Designing a minibinder against a Flavobacteriales four-helix bundle protein

The target, a four-helix bundle protein from Flavobacteriales: MVLSKKGCNLLLMPLYIENVRRAIHSMLNDVVEQSFAHVLAYPVDDESAHRLIKKANKSLKRIVLQAKQDNLIQDENLKQAALRNCVKQAQRTSLELLSELQVLRRNQLTLKQ

The starting design, a minibinder of 92 residues: MSIIEALMRRARKIKKMVKSSKVTAEKFNKMIKRIKKLFRAITKVAVKSDEEVDEETEKELDKLMKDLFKLLKKVRKKLKKEIKKSIKKIIK

The two are predicted to dock like this:
Amino acid sequence: MVLSKKGCNLLLMPLYIENVRRAIHSMLNDVVEQSFAHVLAYPVDDESAHRLIKKANKSLKRIVLQAKQDNLIQDENLKQAALRNCVKQAQRTSLELLSELQVLRRNQLTLKQ
Amino acid sequence: MSIIEALMRRARKIKKMVKSSKVTAEKFNKMIKRIKKLFRAITKVAVKSDEEVDEETEKELDKLMKDLFKLLKKVRKKLKKEIKKSIKKIIK
């Protein structure tokens, strides 16, 4: 069955490489925004926030490069599965990084009390 | 002009702005917004690039991010100083 333009479920919509790049860039921005906010509140953690952003940049760049390779897959079904997997990997990575940031936040809240 | 040189030039402009002016609440928000935009531009290099960023460029971007966090701390510190001065004026 082919997805129609008018009746398609957004969860079933085909992924293009540019959509994958945008999604990953958005996840990177979320990590950057939260790290930035943390340093504004707790400047002593500037080195930890920097390391976290470095880690995010390296990890998400690796996934973007994987997506570019997966975009060369000729079988459309395999290509779509691979590109969706790249987005899922990026989501897991960004959530793990945000979790690391929450540990830093929890530690600072403990010290204040 | 390379992407790195353009980013470094933007950083130098923000550093001059922070150094040369008082940090009021209004200016604080503008300075923070400009620093945040530059952070986003730096991190975007990897995502927009069609090829690996070489090791030397990666080191320069890393150093630039470090410098921007130091600048963020300086802007915050200057705002705190201005608030303390205002309180002292009221109390006297």

The site is a largely helical surface of the target, where the hydrophobic residues L28, V32, F36, V39, L40 and I53 lie among charged and polar ones. The binder presents its second helix to target H25, L28, E33 and F36, and its third helix to the stretch from target F36 to K54. The loop joining these helices reaches target R21 and K68.

Every structure and binding outcome here comes from prediction, and nothing has been measured. Each variant is compared with the reference, the best design up to that point, which at first is the starting design.

1. K80I leaves predicted binding about the same. Position 80 is in the binder's third helix, and neither lysine nor isoleucine makes a consistent contact with the target there. A hydrophobic side chain presumably has little to offer without a surface to lie against, and the mutation is not kept.

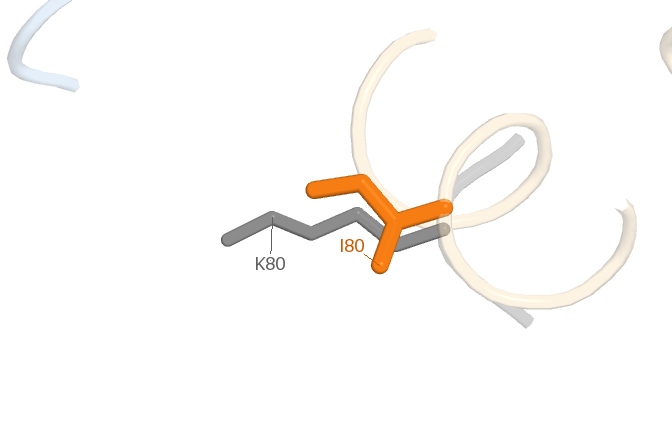
Binder mutation K80I, with the old side chain in gray and the new one in orange; target residues, blue in the close-ups, are too distant to be drawn here. Each close-up shows one of several predicted models, with close polar atoms joined by dashes; some don't hold up in repeat predictions, and the text doesn't count them.

2. With S49A, computed binding is essentially unchanged. This serine in the binder's connecting loop only grazes target R21 and K68, and alanine is similarly marginal against target L65 and K68. The hydroxyl group appears to contribute little, and the starting design remains the reference.

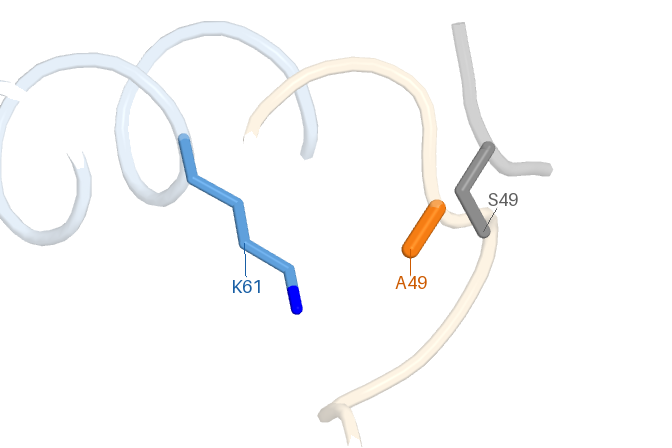
Binder mutation S49A, shown with target K61.

3. The A46I variant is predicted to bind more tightly. Alanine at this position in the second helix rests against target N57. Isoleucine keeps that contact and also reaches target K61, with which it forms a backbone hydrogen bond, while binder F39 gains a contact with target V32. Lysine has a long hydrocarbon stem beneath its charge, so a plausible explanation is that the larger, branched side chain fills space alongside it. This variant becomes the reference.

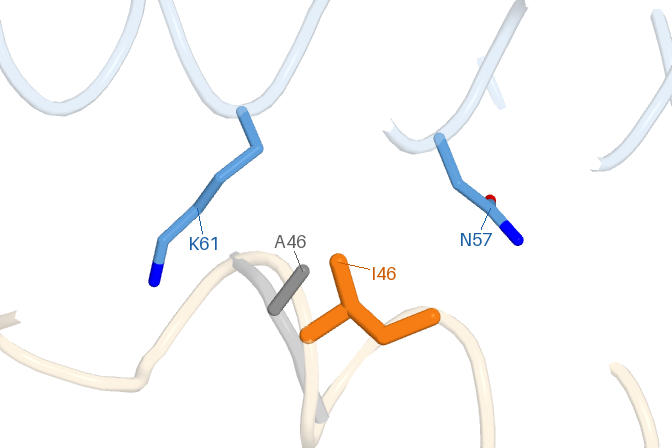
Binder mutation A46I, shown with target N57 and K61.

4. K36R is predicted to improve binding. In the reference, this second-helix lysine lies against target F36 but lacks the salt bridge to target E33 seen in the starting model. Arginine contacts both residues and restores the bridge, perhaps because its long side chain and broad guanidinium group reach the carboxylate more readily. Binder T43 and V47 also gain contacts with target V32 and R21, respectively, while binder R40 loses its packing against target N29. K36R joins A46I in the reference.

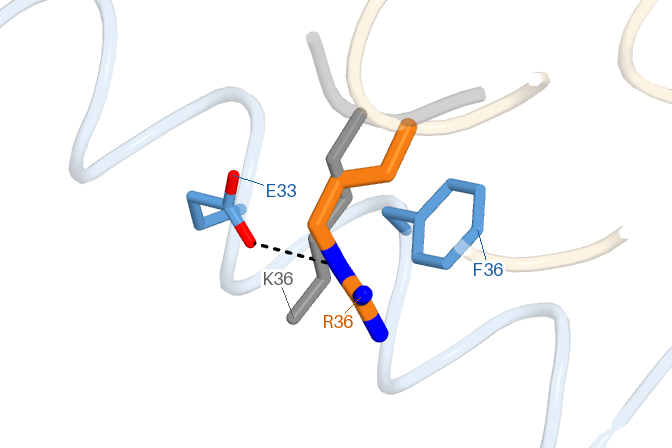
Binder mutation K36R, shown with target E33 and F36.

5. Computed binding goes down with D50E. The aspartate, in the connecting loop, forms a salt bridge with target K68. Glutamate retains it and adds a backbone hydrogen bond to the same lysine, so the local contacts do not explain the decline. Binder F39 does lose contact with target I53, which may mean that the longer side chain changes how the binder sits. D50 stays.

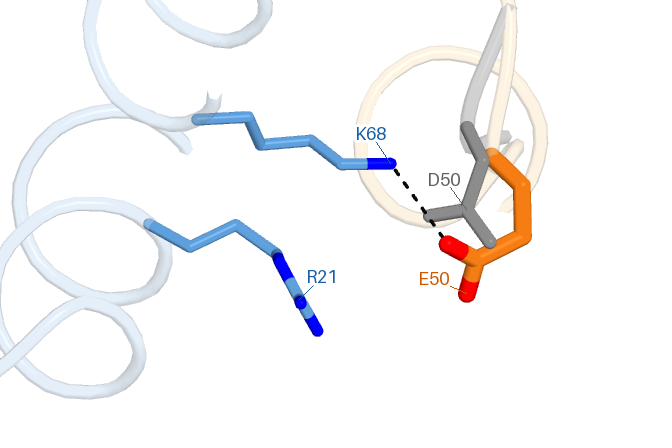
Binder mutation D50E, shown with target R21 and K68.

6. T43M is predicted to weaken binding greatly. Threonine, in the second helix, hydrogen-bonds to target H25 and N29 and sits against target L28 and V32. Methionine keeps only the hydrophobic contacts. Binder V47 and D50 find new interactions, but binder I32, R36 and K44 lose their packing against target F36, E33 and H25, respectively. Changes spread along the helix in this way suggest that methionine is too bulky for the space, and it is discarded.

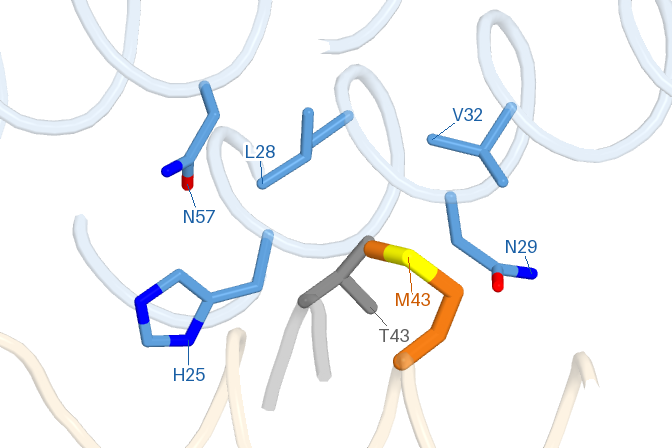
Binder mutation T43M, shown with target H25, L28, N29, V32 and N57.

7. The K73R variant ranks worse. At this third-helix position, both lysine and arginine lie against target P43 and D46 and form a salt bridge with the latter, leaving no obvious local cause. Elsewhere, binder F39, T43 and M65 lose contacts with target I53, V32 and H50, respectively, although binder M65 and F69 gain others. The larger charged group may disturb the neighboring fit, and the reference keeps lysine.

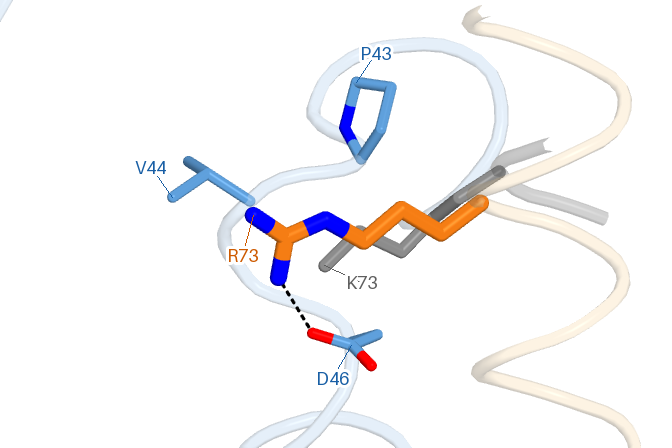
Binder mutation K73R, shown with target P43, V44 and D46.

8. With D50N, the design is predicted to bind much more weakly. Asparagine is close to aspartate in size but neutral, and the loop's salt bridge to target K68 becomes a hydrogen bond. Binder F39, V47 and M65 also lose packing against target R21, H50 or I53. In this arrangement of the interface, a short acidic side chain seems best suited to the basic patch. The mutation is dropped.

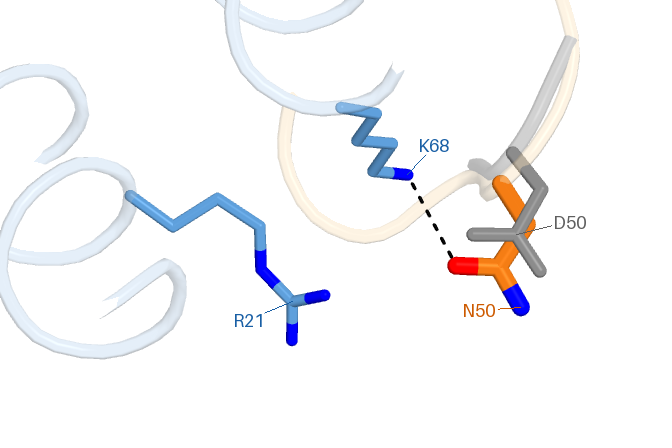
Binder mutation D50N, shown with target R21 and K68.

9. Computed binding goes down sharply with D62E. The third-helix aspartate forms a salt bridge with target K54 and both side-chain and backbone hydrogen bonds with target H50. Glutamate keeps the bridge and the backbone bond but loses the side-chain bond, and binder M65 shifts from target H50 to I53. Since the charge is unchanged, the added length probably spoils the geometry around the histidine. D62 is retained.

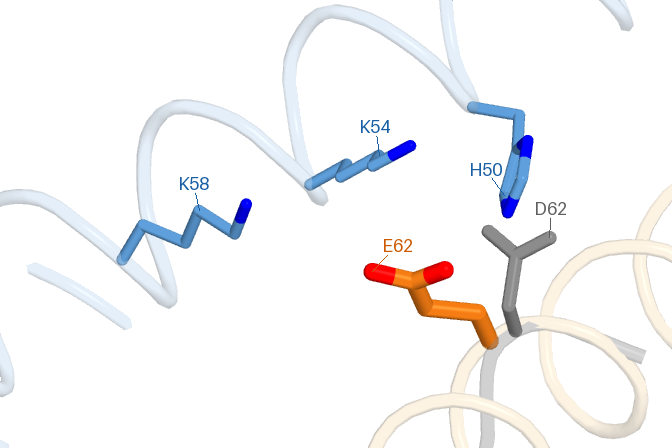
Binder mutation D62E, shown with target H50, K54 and K58.

10. S49Y is predicted to impair binding severely. In the current reference, the loop serine makes a backbone hydrogen bond to target K61, whereas tyrosine finds no lasting contact. Binder I46 and E51 lose their backbone bonds to that lysine too, although binder V53 gains one. Because alanine is tolerated here in the starting design, the likely problem is that the large ring distorts the loop. The reference is unchanged.

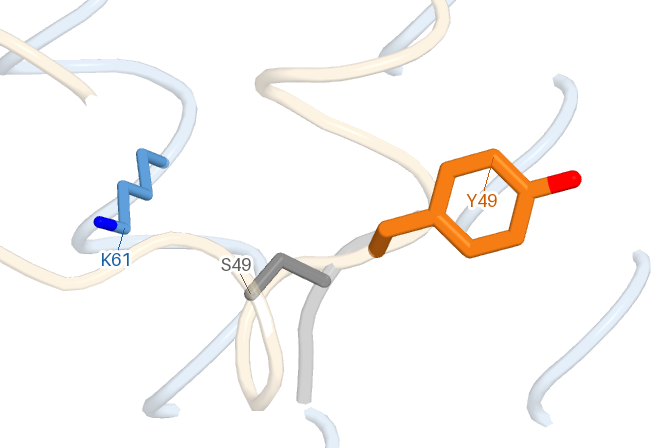
Binder mutation S49Y, shown with target K61.

11. The E52L variant ranks far worse. The loop glutamate lies against target L65, but leucine, despite being hydrophobic, settles against no target residue. Binder I46 loses its hold on target K61 and binder V47 its packing against target R21, while binder E58 gains a salt bridge to target K61. Glutamate may help maintain a loop shape that supports the neighboring contacts, and it stays in place.

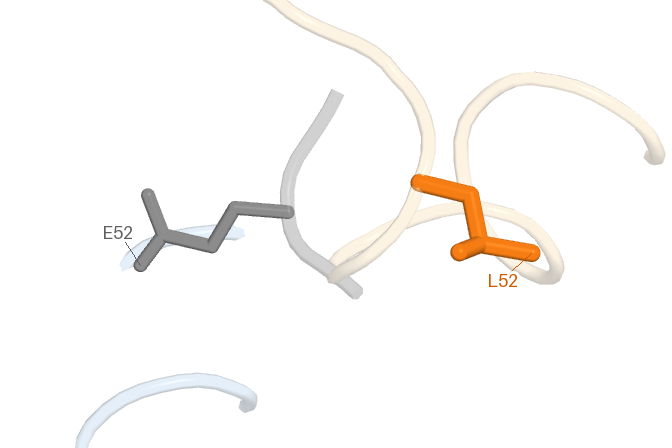
Binder mutation E52L, with the old binder laid onto the new pose and no target residue near enough to draw.

12. T43A is predicted to strengthen binding. Alanine gives up threonine's hydrogen bonds to target H25 and N29 and its contact with target V32, keeping only target L28. Along the same helix, however, binder R40 now packs against target E33, binder I46 reaches target L28, and binder V47 forms a backbone hydrogen bond to target R21. Taken with T43M, this suggests that a small side chain lets the helix seat better, which matters more than the polar contacts lost. The reference now carries A46I, K36R and T43A.

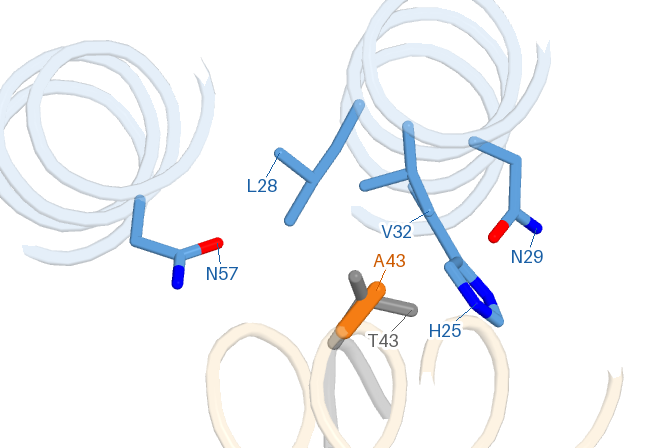
Binder mutation T43A, shown with target H25, L28, N29, V32 and N57.

13. K22N makes no appreciable difference to computed binding. The position lies in a binder loop outside the interface, where neither side chain engages the target consistently. That probably explains why removing the charge has so little effect, and the mutation is not adopted.

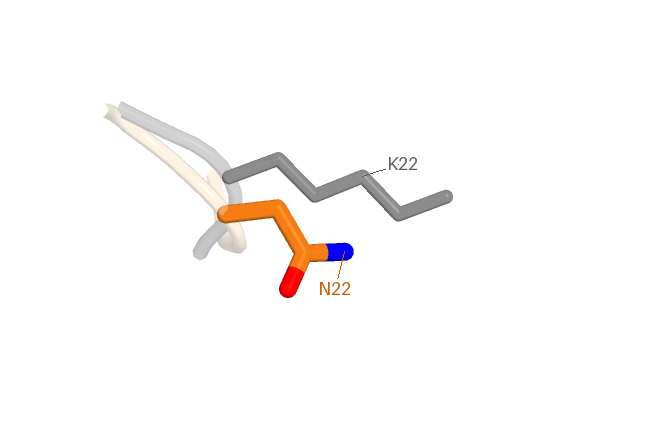
Binder mutation K22N, with no target residue near enough to draw.

14. D50N, now made on the reference containing A43, ranks about the same. Here aspartate forms a salt bridge with target R21 and contacts target K68. With asparagine the binder shifts, placing this residue against target H25, L28 and K61, with hydrogen bonds to target N57. Binder I32 and I35 leave target F36, and binder I42 meets it instead. The new contacts may offset those lost, so the result does not show that the charge is dispensable in the original pose. The reference keeps D50.

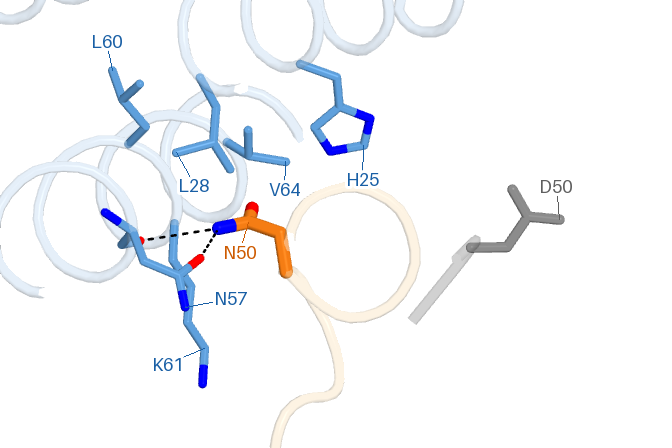
Binder mutation D50N, with the old binder laid onto the new pose, shown with target H25, L28, N57, L60, K61 and V64.

15. Predicted binding holds steady with K44A. The second-helix lysine rests against target H25, which alanine scarcely reaches. That contact evidently adds little, a reminder that a residue can touch the target without being important. The mutation is not carried forward.

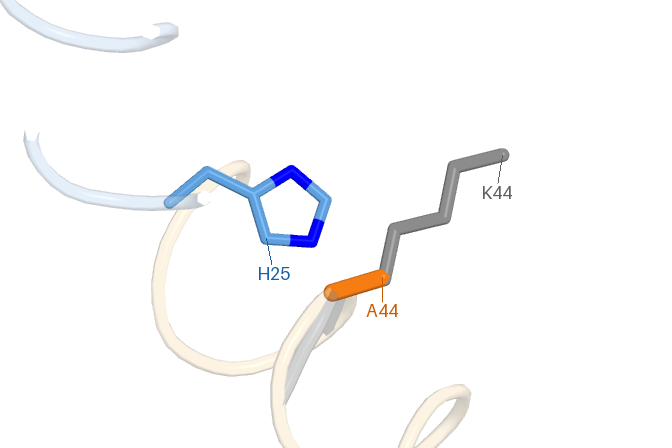
Binder mutation K44A, shown with target H25.

16. The K48N variant is predicted to bind about as tightly as the reference. At the end of the second helix, either side chain merely brushes target R21. The position seems too peripheral for this exchange to matter, and lysine remains.

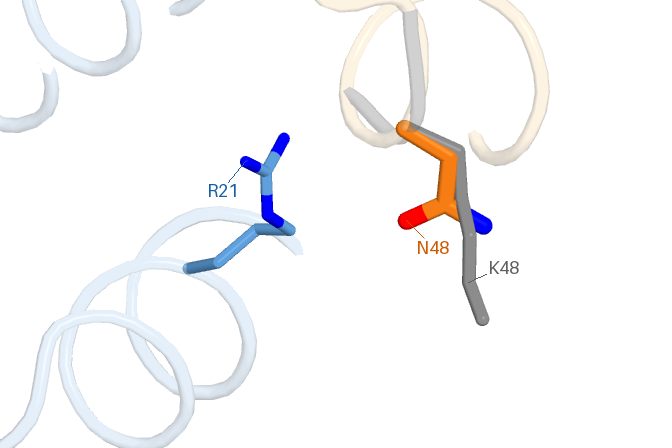
Binder mutation K48N, shown with target R21.

17. M65D is predicted to weaken binding drastically. The methionine, in the third helix, lies against target H50 and I53. With aspartate the binder cannot be placed reliably on the target, so no new contacts can be described. A short, charged side chain would be expected to forfeit the hydrophobic packing and to be costly to bury beside an isoleucine. M65 is kept.

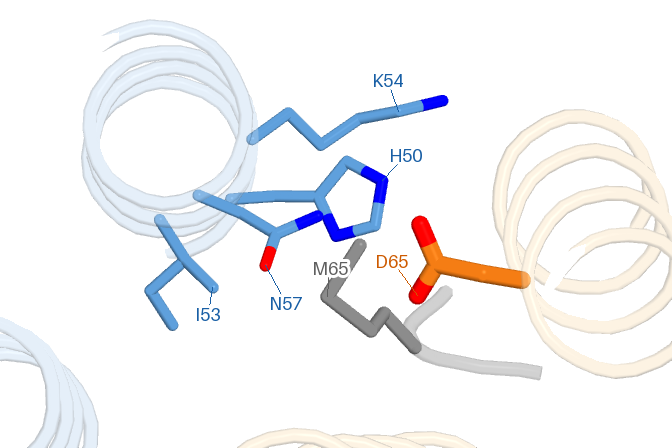
Binder mutation M65D, shown with target H50, I53, K54 and N57.

18. When D50E is repeated on the reference containing A43, computed binding goes down steeply. Aspartate forms a salt bridge to target R21 and a backbone hydrogen bond to target K68. Glutamate keeps the backbone bond but moves its salt bridge to K68, and binder V47 loses its backbone bond to target R21. Glutamate fares worse in both backgrounds, which suggests that the negative charge needs aspartate's shorter reach. The mutation is rejected.

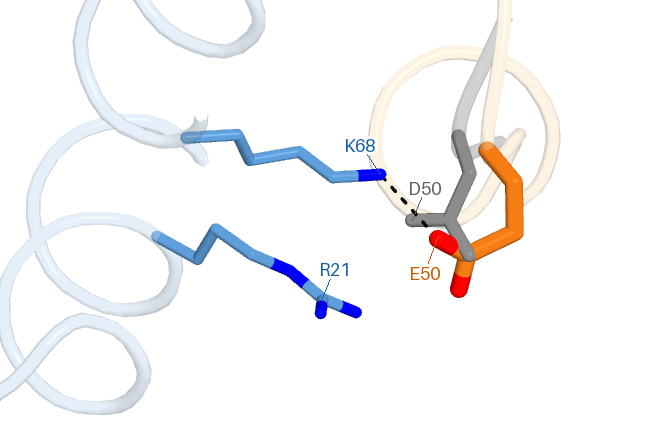
Binder mutation D50E, shown with target R21 and K68.

The best design overall is variant 12, which combines K36R, T43A and A46I, all in the second helix. It is predicted to bind far more tightly than the starting design, and its interface is modelled with confidence.

The final sequence: MSIIEALMRRARKIKKMVKSSKVTAEKFNKMIKRIRKLFRAIAKVIVKSDEEVDEETEKELDKLMKDLFKLLKKVRKKLKKEIKKSIKKIIK

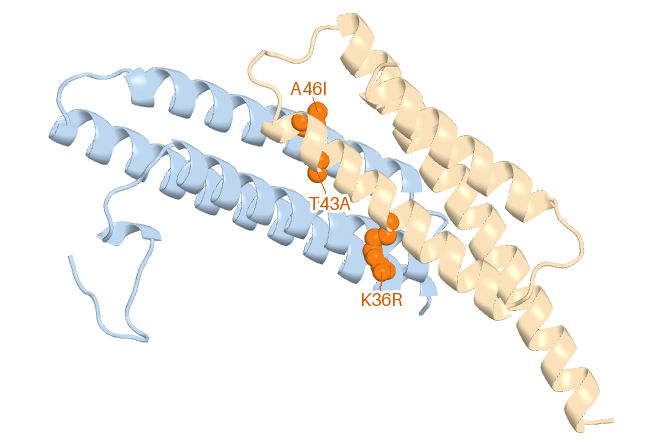
The final complex, with the target in pale blue, the binder in pale orange, and the side chains changed by K36R, T43A and A46I as orange spheres.

For this target, the predictions favor a hydrophobic face bordered by well-placed charges. Binder I32, I35, F39, F69 and L72 cover the patch formed by target F36, V39, L40 and I53, although no variant tests them directly. Beside them, binder position 65 appears to need a nonpolar side chain against target H50 and I53. Along the binder's second helix, the preference is for arginine at 36 to pair with target E33, a small residue at 43 against target L28, and a larger hydrophobic one at 46 to reach target L28, N57 and K61.

Among the binder's other charged positions, the predictions favor aspartate at 50 for target R21 and K68, aspartate at 62 for target K54, and lysine at 73 for target D46. In the connecting loop they favor a small residue at 49 and glutamate over leucine at 52, apparently to preserve the backbone bonds to target K61. They disfavor bulk at binder positions 43 and 49, aspartate at 65, and larger side chains of the same charge at 50, 62 and 73. The mutations tried at binder positions 22, 44, 48 and 80 make little predicted difference.